# Mutating a nanobody against a DUF2203 family protein

The target is a DUF2203 family protein from Chloroflexota: MPAKFFTVEEANALLPEIEPLMLSLQRLNQELLEVRGRMAAWQWKARANGHLAMPDLEADARRARELAEEVQALVRRVEALGCEVKDLDLGLVDFPALRNGRPVYLCWRLGEPQVAYWHELDTGFAGRRPIDW

The starting nanobody, numbered sequentially like the target: QVQLQESGGGLVQAGGSLRLSCKASGIIVRIYYMTWYRQAPGKERELVALISPSGIPRTVDSVKGRFTISRDNVQNTVYLEMNNLKPEDTAVYYCNAIRKGEKPEYWGQGTQVTVSS

Modelled complex:
Amino acid sequence: MPAKFFTVEEANALLPEIEPLMLSLQRLNQELLEVRGRMAAWQWKARANGHLAMPDLEADARRARELAEEVQALVRRVEALGCEVKDLDLGLVDFPALRNGRPVYLCWRLGEPQVAYWHELDTGFAGRRPIDW
Amino acid sequence: QVQLQESGGGLVQAGGSLRLSCKASGIIVRIYYMTWYRQAPGKERELVALISPSGIPRTVDSVKGRFTISRDNVQNTVYLEMNNLKPEDTAVYYCNAIRKGEKPEYWGQGTQVTVSS
Repeated sequence: MPAKFFTVEEANALLPEIEPLMLSLQRLNQELLEVRGRMAAWQWKARANGHLAMPDLEADARRARELAEEVQALVRRVEALGCEVKDLDLGLVDFPALRNGRPVYLCWRLGEPQVAYWHELDTGFAGRRPIDW
Repeated sequence: QVQLQESGGGLVQAGGSLRLSCKASGIIVRIYYMTWYRQAPGKERELVALISPSGIPRTVDSVKGRFTISRDNVQNTVYLEMNNLKPEDTAVYYCNAIRKGEKPEYWGQGTQVTVSS
């Protein structure tokens, strides 16, 4: 369980393992949001129209639990590689690194061909800049 | 007002051990990235170890296996356990705190560690 600071090369070497997991995470997260949206709509309709049909809501609740568990398991798999999952919609992953002796994150998101950006600990994705080392 | 107060430094023989403490007031260490830096005479300040808000410790290669960063959220204190000390570990050790979304980082005033051969 080594916690480490990554070089750019080390982070890039993990992308073949990380990218398919993050694609799965993005898809699962979108399905989870859809299921939760249906559950909220069911509950609202039940208030307006009387008794809620228990099997439909129960099935969605079960699916939401299954999806949440799958999402957590995949996040753990990605983070076991030493990086941090920061956003499931964007497919955003941060790698702890050092820049000029100070802690920073190397930053990658789904769709980017390589790890090419970094940001300060306090700025996040919005403050990322091209790697200059 | 935020204060980071380091303590636990001193003179130790090579091969010895020290535990540095960084007691914080004005912030809650659990929600900050807490870092130890050191600066030897004539050298640039360098990172030694970091503990993230999630509690994950990380160390630089030069001290891996010898130094351990940890956190006590009840005492609002961060520690650096230093084992098998070497003369090149001689430096002033500084505590630092950064939180995502907040501009000012905070620094302690440092504690001297001197390792004699």

All structures and outcomes here are computed, and none has been confirmed by experiment.

## Contacts from the three CDRs

How does L50E/I56F, in the binder's CDR2, affect recognition of the target?

Prediction: Recognition suffers, and the starting design remains the incumbent. Binder L50 rests against target P103, while I56 only grazes target A3. The variant has no reliable pose. A charge beside nonpolar proline may be costly, but the bulkier F56 could also be responsible.

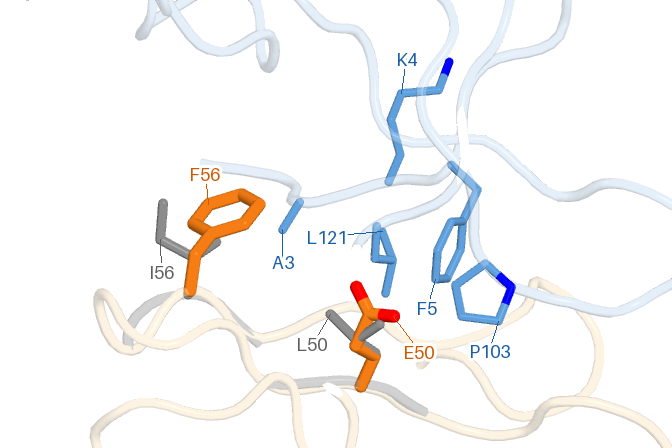
L50E/I56F laid onto the incumbent's pose near target F5 and P103, with old side chains gray, new ones orange and target residues blue. Here and below, any dashes link polar atoms that lie close in one sampled model; only those that persist from model to model count as bonds in the text.

Does the CDR3 variant R99Y/K100F bind more tightly or more loosely than the incumbent?

Prediction: More loosely. Binder K100 lies against target D122, which R99 brushes. The variant cannot be placed confidently, but trading two positive charges for aromatic rings plausibly suits this acidic spot poorly.

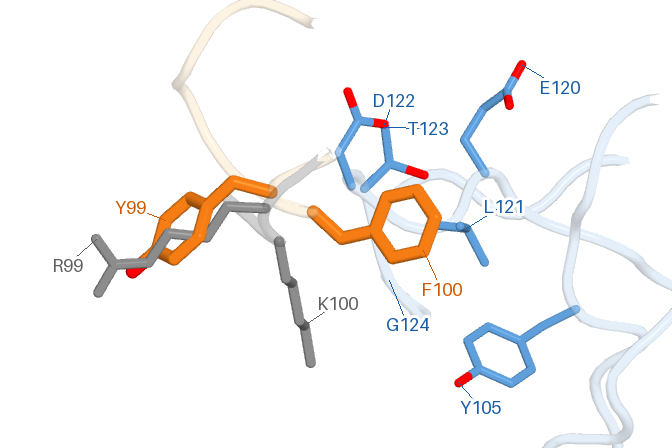
R99Y/K100F laid onto the incumbent's pose near target D122.

Would I98N/K103N, also in CDR3, loosen the binder's grip?

Prediction: Yes, it would. Binder I98 makes a hydrophobic contact with target L121, and K103 skims target D122. The asparagines remove both a greasy surface and a charge, and either loss might matter. No dependable pose emerges.

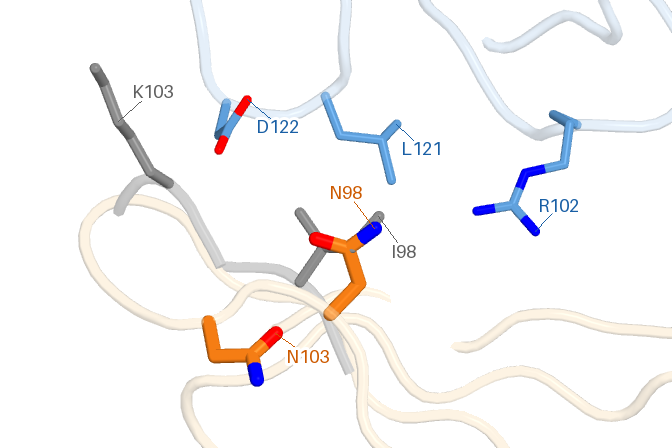
I98N/K103N with target R102, L121 and D122.

What does P57K/R99G, spanning CDR2 and CDR3, do to recognition?

Prediction: It worsens. Binder P57 and R99 hardly reach target A3 and D122, respectively, so their contacts explain little. The variant's placement is uncertain. Losing a proline and gaining a glycine may make both loops too flexible.

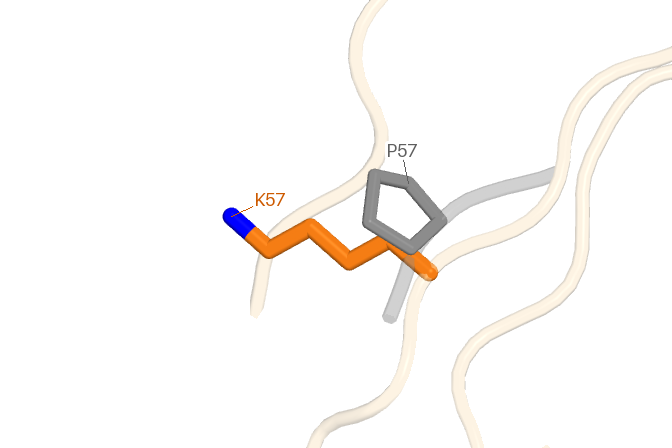
P57K, with no target residue close enough to draw.

Is binding tighter or looser with T35E/K100L, in CDR1 and CDR3?

Prediction: Looser, with no trustworthy pose. Binder T35 has no steady target contact, whereas K100 meets target D122. Both mutations make the binder more negative, which may be unfavorable near that aspartate, though their effects cannot be separated.

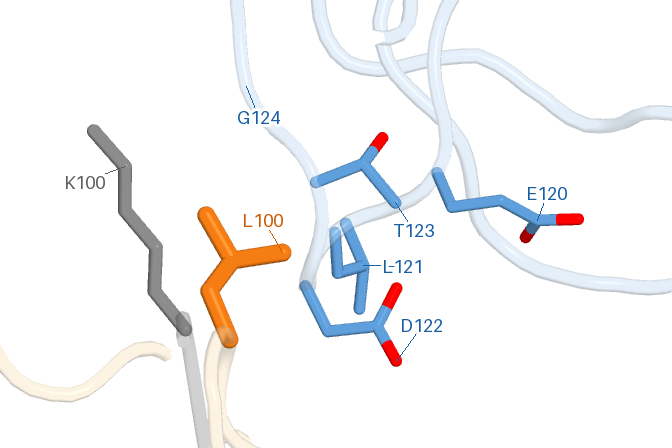
K100L laid onto the incumbent's pose near target D122.

## CDR1 and target Y105

Would the binder lose grip with Y33F/T59S, in CDR1 and CDR2?

Prediction: No, its grip stays about the same, and the incumbent is kept. Binder F33 still packs against target Y105 and L121, but lacks the hydroxyl that hydrogen-bonded to Y105. S59, like T59, just grazes target F5. In the binder's framework, Y37 loses a hydrogen bond to target R102, while K64 gains one to the backbone of target A3. These changes may roughly cancel.

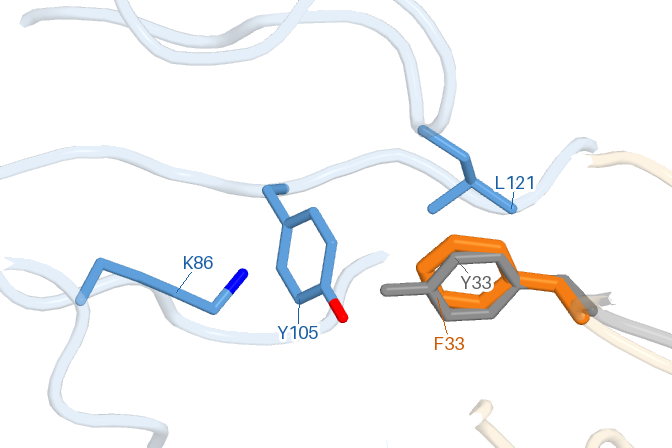
Y33F with target K86, Y105 and L121.

How does Y33H alone affect recognition?

Prediction: Recognition improves, and this variant becomes the incumbent. Histidine's smaller, polar ring keeps both the packing against target Y105 and L121 and the hydrogen bond to Y105. Binder S52 gains a hydrogen bond to target E84, and binder K103 a salt bridge with target D122, although Y37 lets go of target R102. The smaller ring may allow neighboring loops to settle closer.

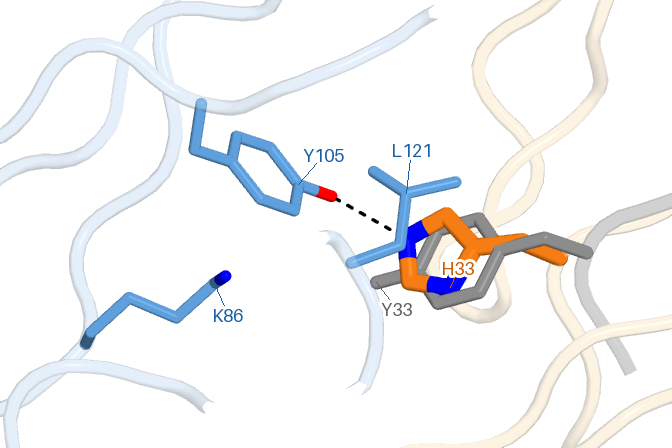
Y33H with target K86, Y105 and L121.

## CDR2 around target F5 and E84

Does S54G/I56L bind more tightly or more loosely than the incumbent?

Prediction: More tightly, so both mutations are carried forward. Binder S54 and I56 only brush target E84 and A3, respectively, and neither replacement makes a steady contact. Binder L50 shifts from target P103 to F5, and the salt bridge from binder K103 disappears. These contacts do not explain the gain; glycine may ease the CDR2 turn.

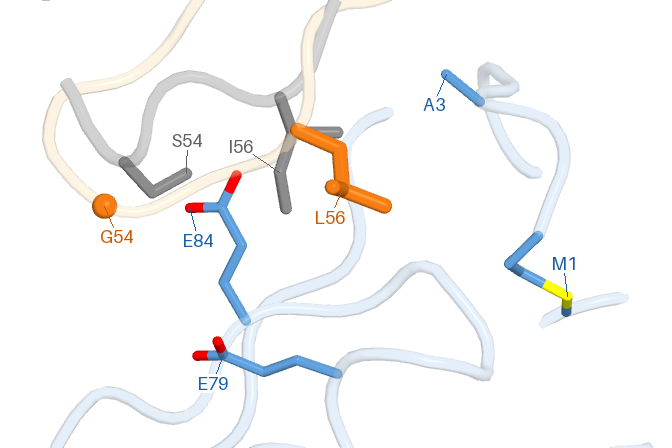
S54G/I56L with target A3 and E84.

Would L50S/S52T weaken the grip?

Prediction: Yes, greatly, and no convincing pose remains. In the incumbent, binder L50 leans on target F5 and S52 hydrogen-bonds to target E84. Serine at 50 gives up hydrophobic bulk, while threonine at 52 keeps a hydroxyl but adds a methyl group that could crowd the site.

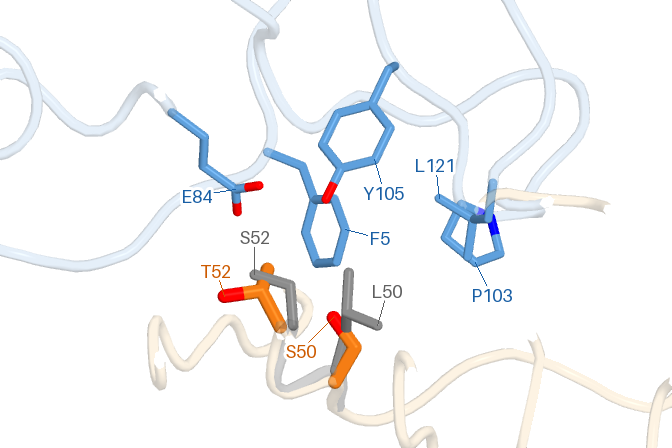
L50S/S52T laid onto the incumbent's pose near target F5, E84 and P103.

What effect does P57Y/T59V have on recognition?

Prediction: Recognition suffers badly. Binder P57 and T59 make only glancing contact with target A3 and F5, respectively, and the variant has no reliable pose. The contacts offer no explanation, though a large ring at 57 or a missing hydroxyl at 59 might disturb CDR2.

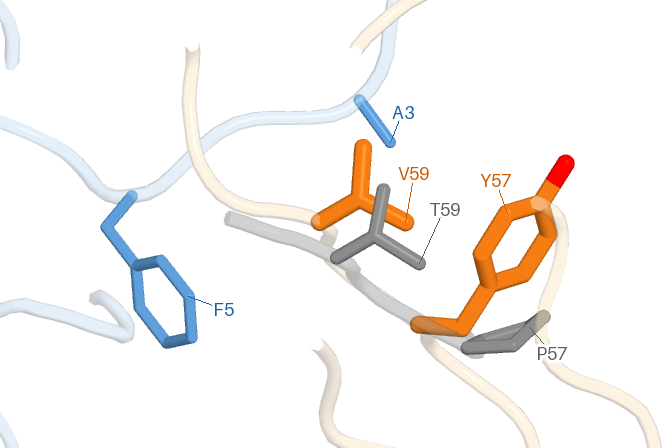
P57Y/T59V with target A3 and F5.

Does T59N alone make binding tighter or looser?

Prediction: Looser. Binder N59 brushes target A3 as well as the F5 that threonine grazes, so no lost contact accounts for the decline. Since serine is tolerated alongside Y33F, a small hydroxyl side chain may best support the local backbone.

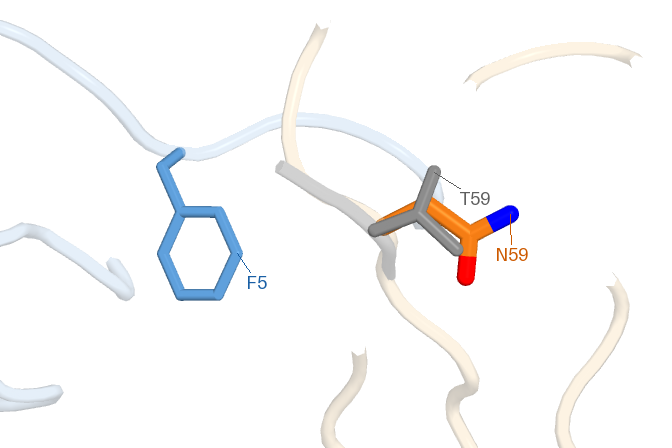
T59N with target F5.

Would the binder lose grip with S52V?

Prediction: Yes, by a large margin. Binder V52 still lies against target E84 but cannot hydrogen-bond to it, leaving a nonpolar group against a carboxylate. Valine also branches close to the backbone, like the threonine in L50S/S52T, so this position probably needs to be both small and polar.

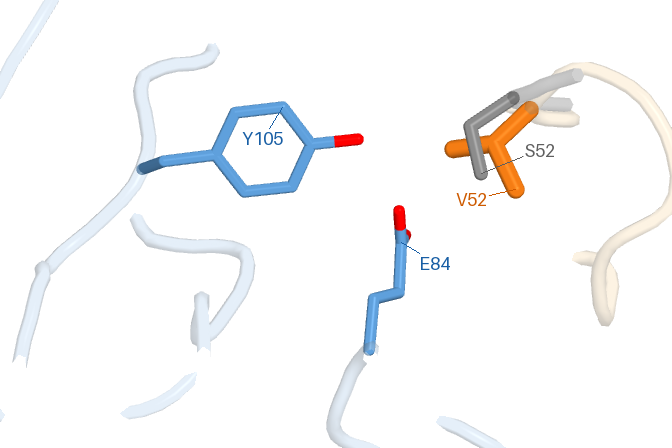
S52V with target E84 and Y105.

## CDR2 and CDR3 together

How does P57V/K100H affect recognition?

Prediction: It becomes much worse, with no dependable pose. In the incumbent, binder P57 skims target A3 and K100 now rests on target G124. Histidine is shorter than lysine and mostly neutral, so it may suit the loop around target D122 poorly. Valine at 57 could contribute too.

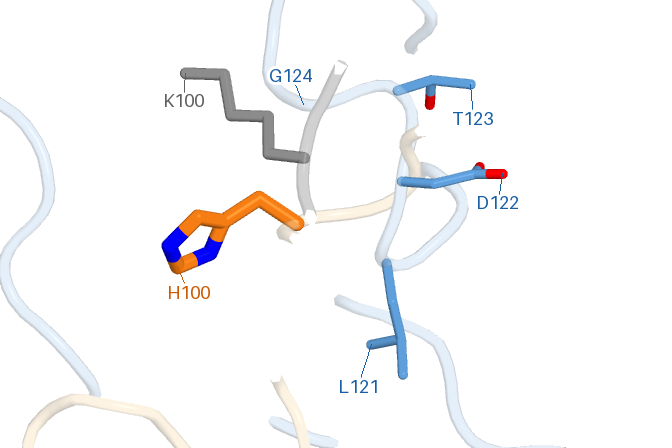
K100H laid onto the incumbent's pose near target D122 and G124.

Does P57L/R58V bind more tightly or more loosely than the incumbent?

Prediction: More tightly, and it becomes the new incumbent. Where proline only grazes target A3, binder L57 packs against target P2 and forms a backbone-to-backbone hydrogen bond with A3. Unlike proline, leucine has a backbone NH to offer.

Binder V58 keeps arginine's packing on target A3, K4, F5 and P96, but gives up its salt bridge with E84 and hydrogen bonds to the K4 and G82 backbones. Binder L56 now packs on target G82 and P96, and L50 returns from F5 to P103. Closer packing and backbone pairing seem to outweigh the lost polar contacts, though neither mutation is tested alone.

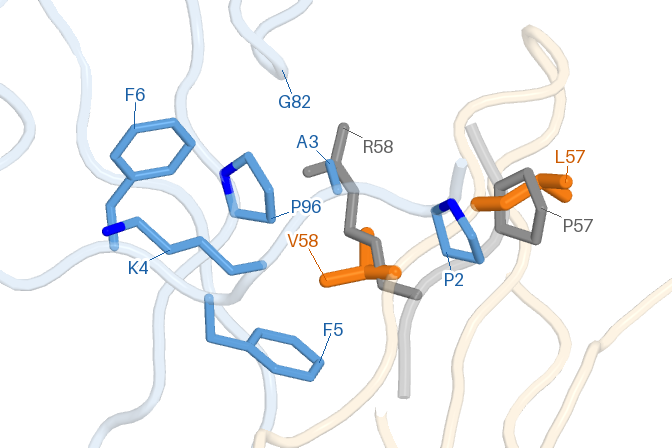
P57L/R58V with target P2, A3, K4, F5 and P96.

Would L56G/E102S loosen the grip?

Prediction: Yes, severely, and the variant cannot be placed with confidence. Binder L56 now covers target G82, E84 and P96, while binder E102 hardly reaches target D122. Removing the leucine side chain is the likelier cause, although the pair leaves this unproven.

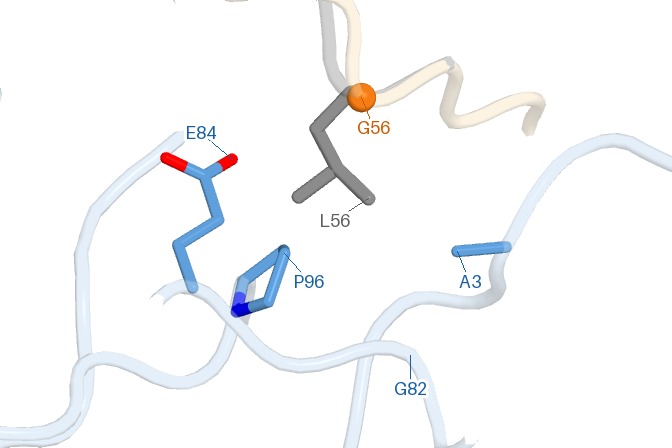
L56G with target G82, E84 and P96.

## What this target wants

The best design carries Y33H/S54G/I56L/P57L/R58V. It is predicted to bind far better than the start, with a moderately confident interface.

Its sequence: QVQLQESGGGLVQAGGSLRLSCKASGIIVRIYHMTWYRQAPGKERELVALISPGGLLVTVDSVKGRFTISRDNVQNTVYLEMNNLKPEDTAVYYCNAIRKGEKPEYWGQGTQVTVSS

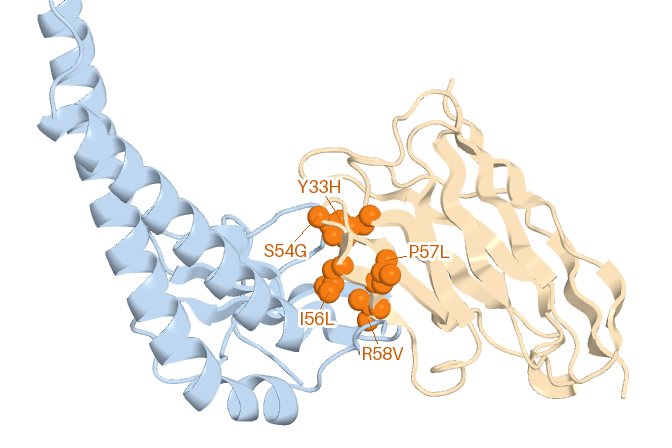
The whole final complex, target pale blue and binder pale orange, with side chains that differ from the start as orange spheres.

The predictions favor a largely nonpolar surface against the target's N-terminal loop and the strand residues P96 and P103. Binder L56, L57 and V58 supply it, together with L50 and framework L47 and V60. Binder L57 and T59 also make backbone hydrogen bonds with target A3.

Polar groups are favored at particular spots: histidine at binder position 33, packing and hydrogen-bonding against target Y105, and serine at 52 for target E84. In CDR3, the modelled interface keeps hydrophobic I98 on target L121 and places K100, K103 and the G101 backbone against target D122. Binder E105 forms a salt bridge with target R102.

The clearest mutations to avoid are S52V and T59N, each predicted to weaken binding on its own. Paired mutations argue more tentatively against making binder position 50 polar, stripping the side chain from 56, or removing CDR3's positive charges.